Binding the helices and strand edge of a 2'-5' RNA ligase

The target is the 2'-5' RNA ligase from Methylovirgula sp. 4M-Z18, a member of a family of RNA-processing enzymes. The binder is a small protein of 89 residues. The site poses a mixed chemical problem. One target helix offers a greasy face, with Ile4, Ile7, Leu8, Val10 and Leu11. A second carries Ser92, Ile95, Tyr96, Gly99, Leu100 and Ala103, so it is partly polar, partly aromatic and partly flat. Beside them runs a strand edge, Leu208 to Pro213, and arginines are scattered around the rim: Arg14, Arg89, Arg91, Arg211 and Arg215. A binder has to cover the greasy parts and still satisfy the polar and charged groups between them.

Target sequence: MFSICSILQVLGNRTMQVAAQQSFDFGETFSERPKNAERLFFAILLDAVTAHQVNRAGHRFVTAKGLAGRLHEPERLHISLHHVADLPRLRSKPIYAAGLAAAAVSQRPFEVTLNVIKSFGGIPRRGLRRLQYPLILPAESASLASFQARLGTAMVGTGLRASGHVVPHITLLYGDAPVAAEAIEPISFTVRDFVLVHSLRGLSRYELIGRWPLRA

Starting binder sequence: MSEEEFRRFFEDVLKKLSELDPSDPEEVRELFREIRDFLEKLSKNLKFEIHLFSSSGPSSFNIVRADDGVVFVWLTSPNANMMVRIRPP

This is the structural model for those sequences.
């Protein structure tokens, strides 16, 4: 008879049945791995149709402007909601607290419209001599801001820290020059769930820990 | 017990969860008893918690193992969501 310890070791940290479950690159790469490489954060993922629309809009813009940089694959597109933890090892306590916080949030599905493309200001990147400029689509809305705040309150209620203020956005690439804000043909989608992500910083890989639907 | 047998048990739990009336305490107790009996068959010294949530969504489940040996089973269904936390002895 297998012991539960043997069964648990074989199962590992992989998810077995989630349509959005996959390893993908959030665009963060390091020459050496950071000390606390196990990152947990909440995010909204894009459905495949919307992700491909966004990717195509990004390609058109990059081509029209002659921009350098590699666009993220559609499967990597997301909106970050909250940082949860950076850990030397993946401990269960932050996962449990995050899961309880996520389950406590009551939020109806809401619309997001992406209609602007621009750069954020330059950021240093470890291992590179020059600044990098995230090319992004802002995703601000009253509903998203309210949802982010409710999730933050629930996180505090379970003993986690809520993230500081971050403008909600989708990152398309990290470029070598800033880009002024410009209108794009609007892309709209409905946020119907959100996820807890486990990322290995420096290896550009992550797994989905859990998914919580928004109530209809 | 094999990994496949473990997964199949929780796939069956997901089906039952999708048919559950979460406001009926007898149905909830019976489902919890089935899970307890299964986990106790694996090891009598396991500690676990079963959380039932009123939120709902399309059917799915995930199994996640943390580096401290704890396993989470996350179940989403149209009628209720469930999380099972399984701690090593």
């Amino acid at each position: 008879m297998f012991s539960i310890c043997s069964i648990l070791q074989v199962l590992g940290n992989r998810t077995m049945q989630v349509a959005a479950q996959q390893s993908f690159d959030f665009g963060e790469t390091f020459s050496e791995r950071p000390k606390n490489a196990e990152r947990l954060f909440f995010a909204i993922l894009l459905d495949a149709v919307t992700a491909h629309q966004v990717n195509r809009a990004g390609h058109r813009f990059v081509t029209a402007k002659g921009l350098a940089g590699r666009l993220h694959e559609p499967e990597r597109l997301h909106i970050s909601l909250h940082h949860v933890a950076d850990l030397p090892r993946l401990r269960s306590k932050p996962i449990y607290a995050a899961g309880l916080a996520a389950a406590a949030v009551s939020q109806r599905p809401f619309e997001v419209t992406l209609n602007v493309i621009k750069s954020f200001g330059g950021i240093p990147r470890r291992g590179l001599r020059r600044l990098q400029y995230p090319l992004i689509l802002p995703a601000e809305s009253a509903s998203l801001a309210s949802f982010q705040a409710r999730l933050g309150t629930a996180m505090v209620g379970t003993g986690l820290r809520a993230s500081g203020h971050v403008v909600p956005h989708i990152t398309l690439l990290y470029g070598d020059a800033p880009v002024a804000a410009e209108a794009i043909e609007p892309i709209s989608f409905t946020v119907r769930d959100f996820v807890l992500v486990h990322s290995l910083r420096g290896l550009s890989r992550y797994e989905l820990i859990g998914r919580w639907p928004l109530r209809a | 017990m094999s990994e496949e047998e473990f997964r199949r048990f929780f796939e069956d739990v997901l089906k039952k969860l999708s048919e559950l009336d979460p406001s009926d305490p007898e149905e909830v107790r019976e489902l919890f008893r089935e899970i307890r009996d299964f986990l106790e068959k694996l090891s009598k010294n396991l500690k676990f918690e079963i959380h039932l949530f009123s939120s709902s969504g399309p059917s799915s489940f995930n199994i996640v193992r943390a580096d401290d040996g704890v396993v989470f089973v996350w179940l989403t269904s149209p009628n209720a969501n469930m999380m099972v936390r399984i701690r090593p002895p």

The starting binder lays a sheet of four strands against this surface, with helix 1 and the end of helix 2 reaching the first target helix. Every structure and every binding effect described here is computed; none has been measured. Each trial changes the best design so far, which is called the template.

Trial 1 is p.Phe72Leu. Relative to the template, predicted binding deteriorates, so Phe72 stays. Phe72 sits on strand 3 of the binder, where its ring lies against the target's Ser92, Ile95 and Tyr96. The model gives no dependable placement for the leucine variant, so its new contacts can't be read. A likely reason for the loss is that leucine is smaller and has no aromatic ring to set against Tyr96 and its neighbors.

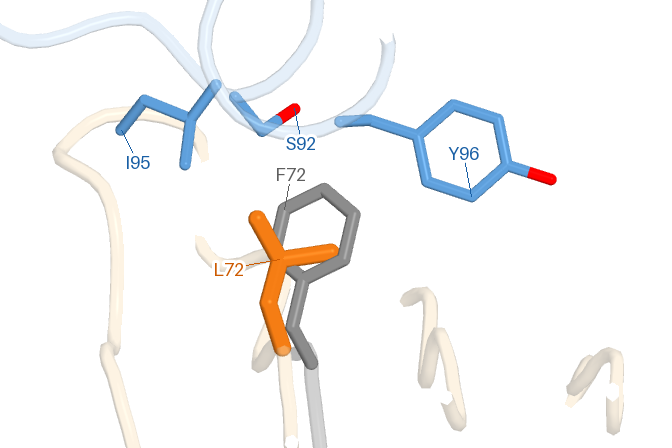
Close-up of p.Phe72Leu near target residues Ser92, Ile95 and Tyr96, with the old side chain in gray, the new one in orange and the target's residues in blue. Only one of the repeated predictions is pictured each time, with dashes for its possible hydrogen bonds; the text goes by what most predictions agree on, which may be fewer bonds.

Trial 2 is p.Phe53Ala. With this as the mutant and the template as the reference, the predicted ranking is better, and the mutation is carried forward. Phe53 is on strand 1 of the binder and touches the target's Leu100 and Ala103. Ala53 makes no lasting contact with the target, and the binder's Arg65 also loses its touch on Gln9. The contacts therefore don't explain the gain: on paper, the binder only gives things up. The trial is a reminder that a large greasy side chain at an interface isn't always worth its place.

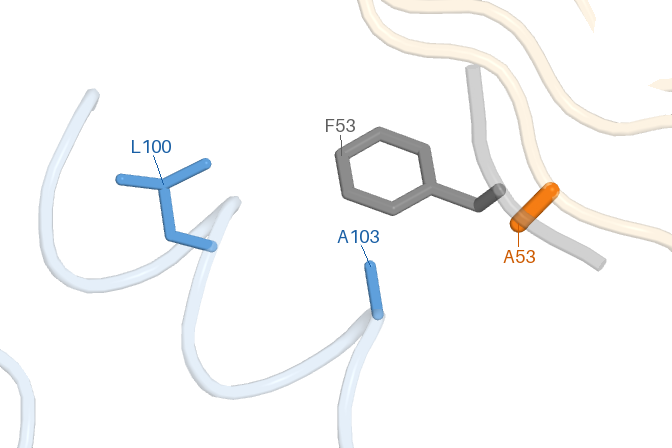
Close-up of p.Phe53Ala, with target residues Leu100 and Ala103.

Trial 3 is p.Ser54Pro, next door on strand 1. The expected effect on affinity is beneficial, and Pro54 joins the template. Before the change, the backbone of Ser54 hydrogen-bonds to the target's Arg215. Afterwards that bond is gone, and the proline ring rests against Arg215 instead. Proline offers more nonpolar surface than serine, which may suit the long side chain of the arginine well enough to repay the lost hydrogen bond.

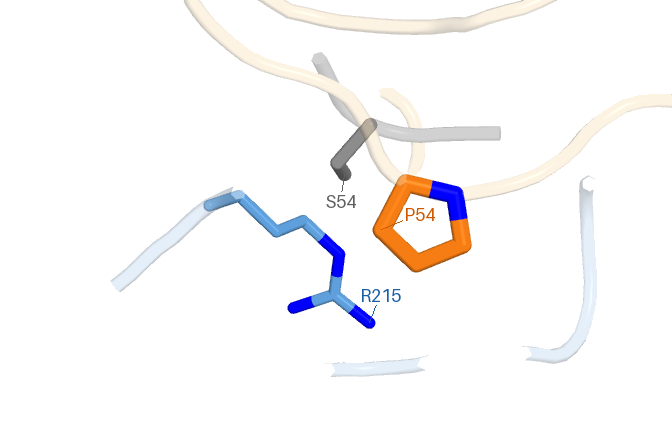
Close-up of p.Ser54Pro beside target residue Arg215.

Trial 4 is p.Asp68Gly. Put simply, this mutation is predicted to make the binder stick to the target much less tightly, and Asp68 is kept. Asp68 lies in the loop between strands 2 and 3. Its side chain hydrogen-bonds to both the backbone and the side chain of the target's Ser92, and it also packs against Arg91. Glycine has no side chain to do any of this, and it keeps no steady contact. The pose shifts too, and neighboring Asp67 loses its side-chain hydrogen bond to the backbone of Leu90. The probable reason is the loss of a polar, negatively charged group that both Ser92 and Arg91 can use.

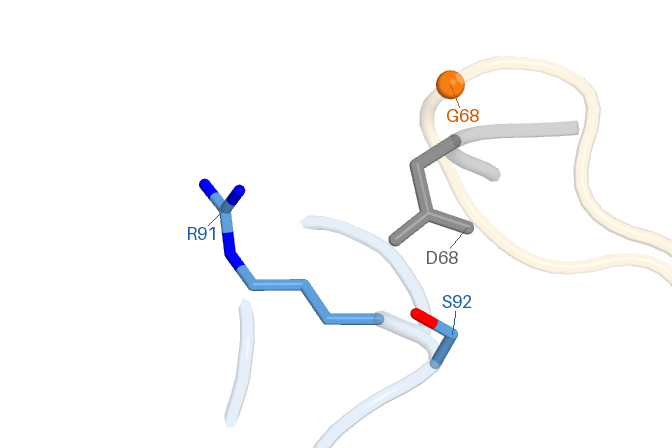
Close-up of p.Asp68Gly, with target residues Arg91 and Ser92.

Trial 5 pairs two mutations on strand 2, p.Val64Thr/p.Ala66Thr. Judged against the template, the pair is predicted to confer improved binding to the target, and both threonines are carried forward. Val64 packs on the target's Arg14 and Ile209, while Thr64 has only light contact with Leu90, Ile95 and Ile209. Ala66 touches Ser92 alone, whereas Thr66 reaches Leu90, Arg91 and Ser92. Elsewhere, the binder's Trp74 gains Ile95 but loses Gly210, and Met83 gains Gly99. The broader reach of Thr66 may contribute, since threonine is larger than alanine, but the two changes come together and neither can be credited alone.

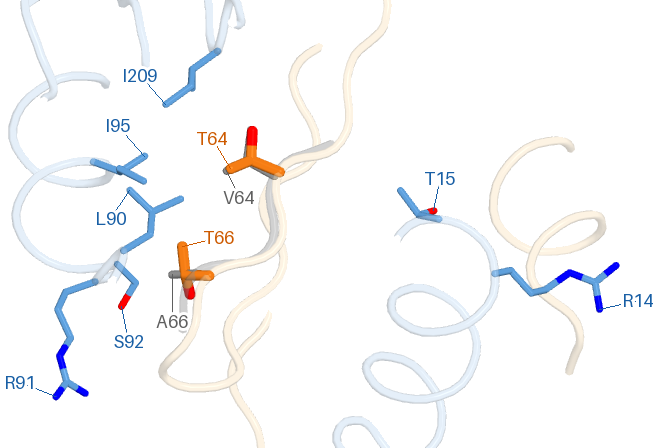
Close-up of p.Val64Thr/p.Ala66Thr, with target residues including Arg14, Leu90, Arg91, Ser92 and Ile209.

Trial 6 returns to position 54 with p.Pro54His. Relative to the template, predicted binding deteriorates, and Pro54 stays. His54 still packs on the target's Arg215, so the local contact looks the same, but the pose shifts around it. The binder's Asn62 exchanges a side-chain hydrogen bond to the backbone of Ile209 for simple packing on that residue, and Met83 loses Gly99. Histidine is more polar than proline, and may be a poorer partner for the nonpolar part of Arg215; that would also fit the earlier result with serine.

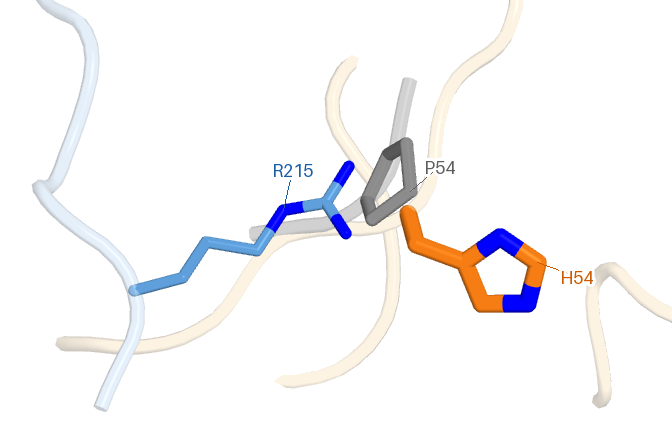
Close-up of p.Pro54His beside target residue Arg215.

Trial 7 combines p.Glu3Tyr/p.Asn81Met, two distant positions. With the pair as the mutant and the template as the reference, the predicted ranking is far worse, and neither is kept. Glu3, on helix 1 of the binder, forms a salt bridge with the target's Arg14 and packs on Leu11; Tyr3 touches Met16 instead. Asn81, on strand 4, only grazes Arg211, Trp212 and Pro213, while Met81 packs on Trp212. The pose shifts, and Asn62 loses its hydrogen bonds to the backbone of Leu208 and Ile209. Losing the negative charge opposite Arg14 is a plausible cost, though the trial can't separate it from the effect of Met81.

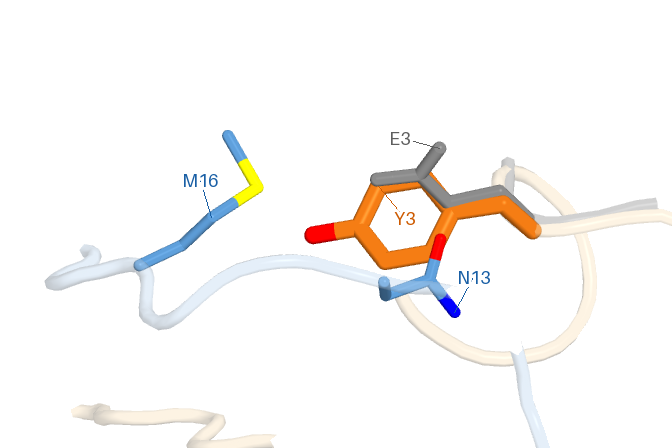
Close-up of p.Glu3Tyr, with the old binder laid onto the new pose and target residues Asn13 and Met16 drawn.

Trial 8 is p.Thr66Gly/p.Asp67Val, at the end of strand 2 and the start of the loop. The expected effect on affinity is strongly detrimental, and the template is unchanged. Thr66 packs on the target's Leu90, Arg91 and Ser92. Asp67 packs on Arg89 and Leu90, and both its backbone and its side chain hydrogen-bond to the backbone of Leu90. In the variant the binder takes up a different pose: Gly66 barely meets Glu207 and Ile209, and Val67 lands on His198, Leu200 and Glu207. Valine can't replace the polar side chain of aspartate, which may matter here, but the shares of the two mutations remain unknown.

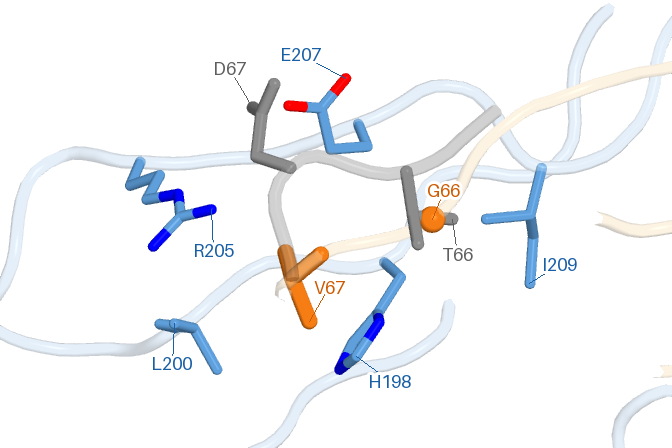
Close-up of p.Thr66Gly/p.Asp67Val, with the old binder laid onto the new pose and target residues including His198, Leu200, Glu207 and Ile209.

Trial 9 is p.Arg65Pro/p.Trp74Phe. Put simply, this pair is predicted to make the binder stick to the target more tightly, and both changes enter the template. Arg65, on strand 2, packs on the target's Gly12, while Pro65 makes only faint contact with Arg14 and Leu90. Trp74, at the center of strand 3, covers Ile95, Gly99, Ile209 and Trp212; Phe74 keeps all four and adds Gly210. Ser60 also gains a hydrogen bond to Arg211. Phenylalanine is smaller than tryptophan but still aromatic, and that may be enough for this surface. The trial doesn't say which mutation brings the gain.

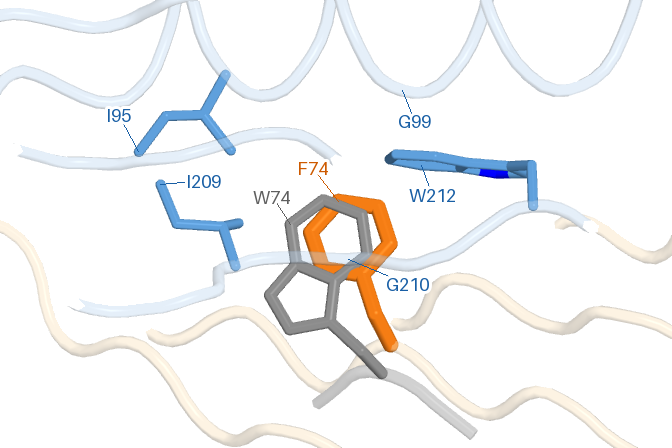
Close-up of p.Trp74Phe, with target residues Ile95, Gly99, Ile209, Gly210 and Trp212.

Trial 10 is p.Glu49Lys/p.Ser60Glu. Judged against the template, the pair is predicted to confer greatly diminished binding to the target, and it is dropped. Glu49, on strand 1, lightly touches the target's Tyr96, and Lys49 has no steady contact. On strand 2, the hydrogen bond from Ser60 to Arg211 becomes a salt bridge from Glu60. The pose shifts, and the binder's His51 loses its hydrogen bond to Tyr96 along with its packing there and on Leu100. Since opposite charges now meet at Arg211, the damage seems more likely to lie around Tyr96, but this trial alone can't settle it.

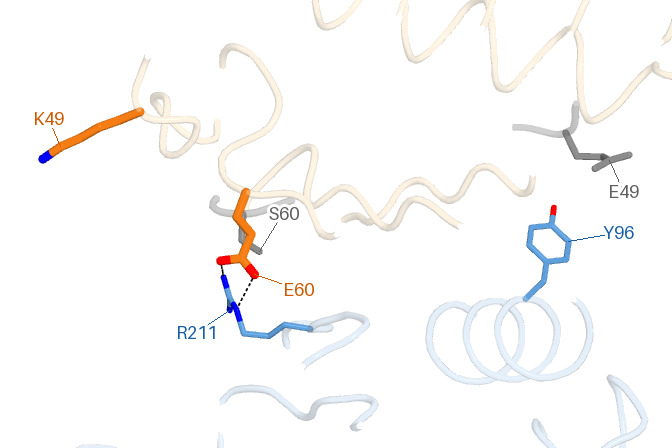
Close-up of p.Glu49Lys/p.Ser60Glu, with target residues Tyr96 and Arg211.

Trial 11 is p.Arg85Met, on strand 4. Relative to the template, predicted binding persists essentially unchanged, and Arg85 stays. Both side chains pack on the target's Tyr96. Around them, Glu49 gains a hydrogen bond to Tyr96 while His51 loses its own, and Met83 lets go of Gly99. Arginine and methionine are both long enough to lie against the tyrosine, which may be all this position needs.

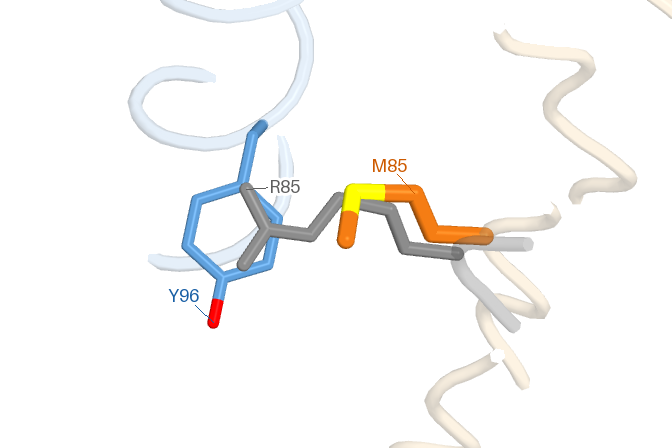
Close-up of p.Arg85Met beside target residue Tyr96.

Trial 12 is p.Ser60Glu/p.Arg85Met. With the pair as the mutant and the template as the reference, the predicted ranking is about equivalent, so the template stands. Glu60 forms a salt bridge with the target's Arg211 in place of the serine's hydrogen bond, but the backbone hydrogen bond from Pro58 to the same arginine disappears. Met85 again packs on Tyr96. One contact with Arg211 seems to be traded for another, which may be why the new charge pair brings no visible profit.

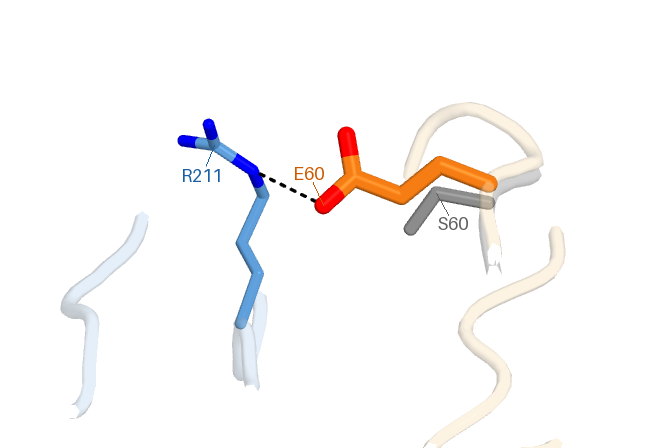
Close-up of p.Ser60Glu beside target residue Arg211.

Trial 13 is p.Pro65Arg/p.Arg85Met, which restores the original arginine at position 65. No clear effect on affinity is expected, and the template is kept. Arg65 packs on the target's Leu8 and hydrogen-bonds to its backbone, where Pro65 has only faint contacts. Since p.Arg85Met alone is also predicted to be neutral, arginine and proline look roughly interchangeable at position 65, at least with Met85 present. That hints that Phe74 matters more to the gain in trial 9, without proving it.

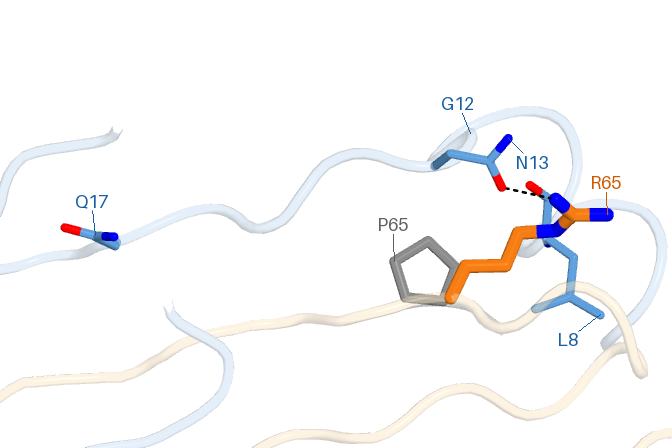
Close-up of p.Pro65Arg, with target residues Leu8, Gly12, Asn13 and Gln17.

Trial 14 is p.Ser60Glu by itself. Put simply, this mutation is predicted to make the binder stick to the target about as before, and Ser60 remains. The salt bridge to the target's Arg211 appears once more, and the backbone hydrogen bond from Pro58 is lost once more. The result also sheds light on trial 10: because Glu60 alone does little, the large predicted loss there points to Lys49, or to the two changes acting together.

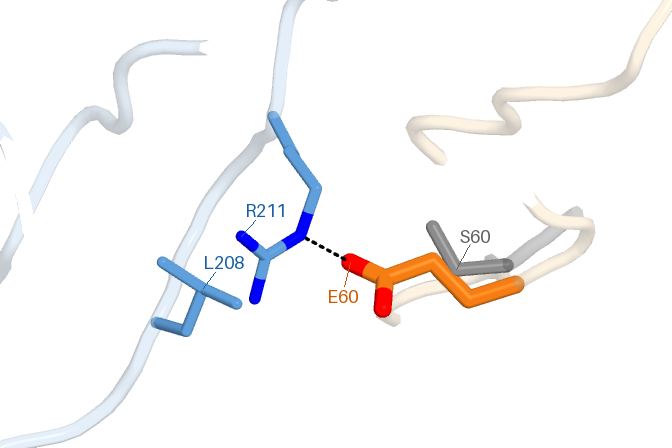
Close-up of p.Ser60Glu, with target residues Leu208 and Arg211.

Trial 15 is p.Ser59Ile, in the loop before strand 2. Judged against the template, the mutation is predicted to confer far weaker binding to the target, and Ser59 is kept. Ser59 only brushes the target's Arg211, and Ile59 has no steady contact at all. The pose shifts, however, and the losses spread: His51 loses its hydrogen bond to Tyr96, Ser60 its bond to Arg211, and Asp67 its side-chain bond to the backbone of Leu90. A bulky greasy side chain probably sits badly beside a charged arginine.

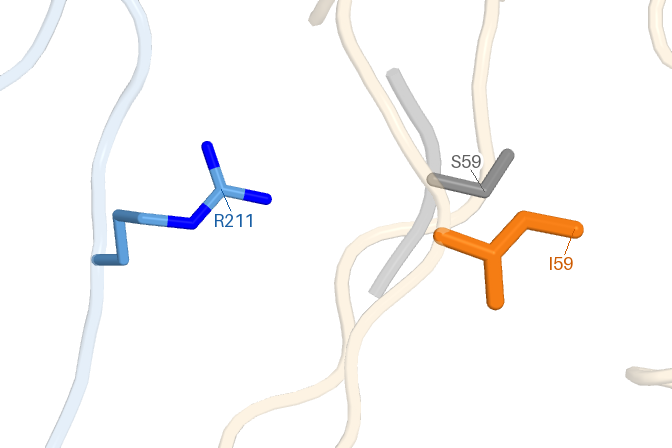
Close-up of p.Ser59Ile beside target residue Arg211.

Trial 16 is p.Ser60Glu/p.Asp68Tyr. Relative to the template, predicted binding deteriorates sharply, and both mutations are dropped. The model offers no reliable placement for either new side chain, so there are no new contacts to compare. What is at stake is clear from the template, where Asp68 hydrogen-bonds to the target's Ser92 and packs on Arg91. As p.Ser60Glu alone is predicted to be neutral, suspicion falls on Tyr68, which is bulky and lacks the negative charge of aspartate.

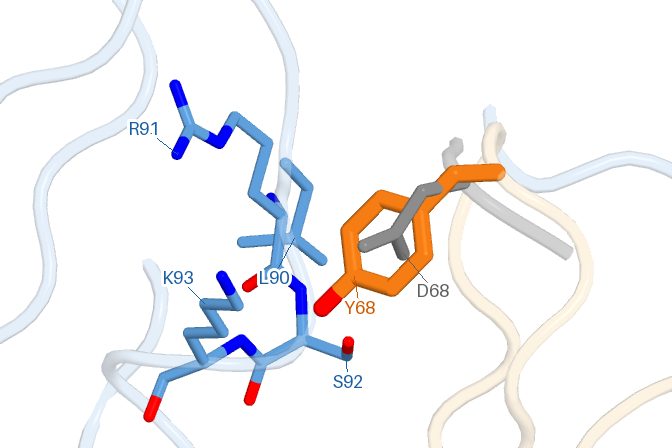
Close-up of p.Asp68Tyr, with the variant laid onto the earlier design's pose and target residues Leu90, Arg91, Ser92 and Lys93.

Trial 17 is p.Glu27Ala, on helix 2. With this as the mutant and the template as the reference, the predicted ranking is about equivalent, and Glu27 stays. Neither side chain has a steady contact with the target, so a change here removes nothing from the interface, and the flat result is unsurprising.

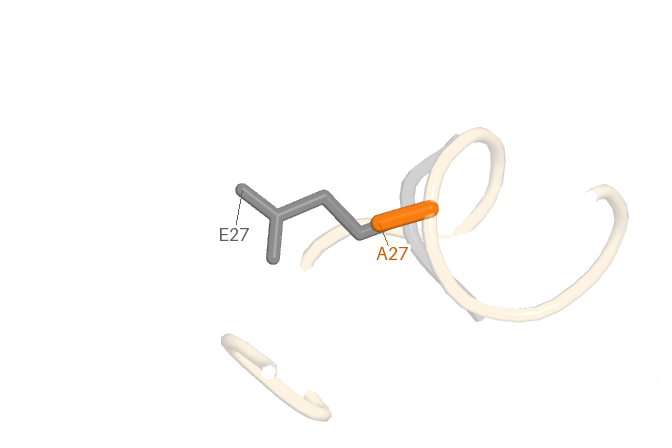
Close-up of p.Glu27Ala, where no target residue is close enough to be drawn.

The best design is therefore the template set in trial 9. It carries p.Phe53Ala/p.Ser54Pro/p.Val64Thr/p.Arg65Pro/p.Ala66Thr/p.Trp74Phe, and its predicted binding is far better than that of the starting binder.

Final binder sequence: MSEEEFRRFFEDVLKKLSELDPSDPEEVRELFREIRDFLEKLSKNLKFEIHLAPSSGPSSFNITPTDDGVVFVFLTSPNANMMVRIRPP

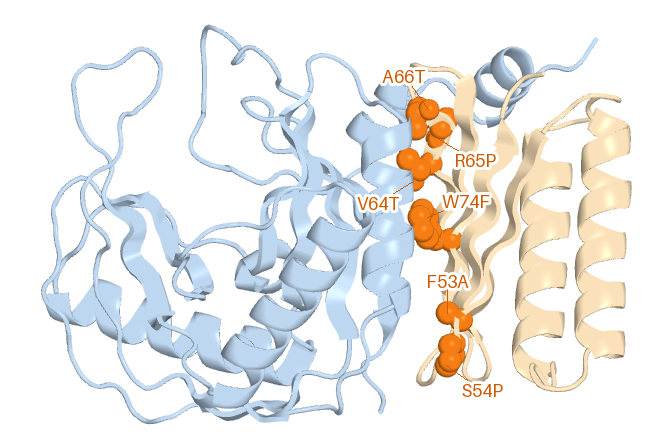
The whole final complex, with the target in pale blue, the binder in pale orange and the side chains that differ from the start as orange spheres.

What the predictions favor at this target is a polar loop beside an aromatic strand. The loop centers on binder residue 68, which should be aspartate: it serves Ser92 and Arg91, and both glycine and, in a paired trial, tyrosine come out far worse. Asp67 probably deserves the same care because of its bonds to Leu90, though it is only tested together with position 66. There, threonine appears useful for reaching Leu90, Arg91 and Ser92, again on evidence from pairs.

On strand 3, position 72 calls for phenylalanine rather than leucine against Ser92, Ile95 and Tyr96. Position 74 needs a broad aromatic side chain over Ile95, Gly99, Ile209 and Trp212, and phenylalanine seems at least as suitable as tryptophan. On strand 1, alanine is favored over phenylalanine at 53, and proline over serine or histidine at 54, beside Arg215.

Around Arg211, Ser59 is best left small and polar, while serine and glutamate are about equal at 60. Position 85 accepts arginine or methionine against Tyr96, and position 27 is free to vary. It seems wise to avoid lysine at 49 and to keep Glu3 facing Arg14, but both cautions rest on paired mutations. The broader lesson is to protect the contacts that the predictions repeatedly punish losing, and not to assume that an added salt bridge or a larger greasy side chain will improve binding.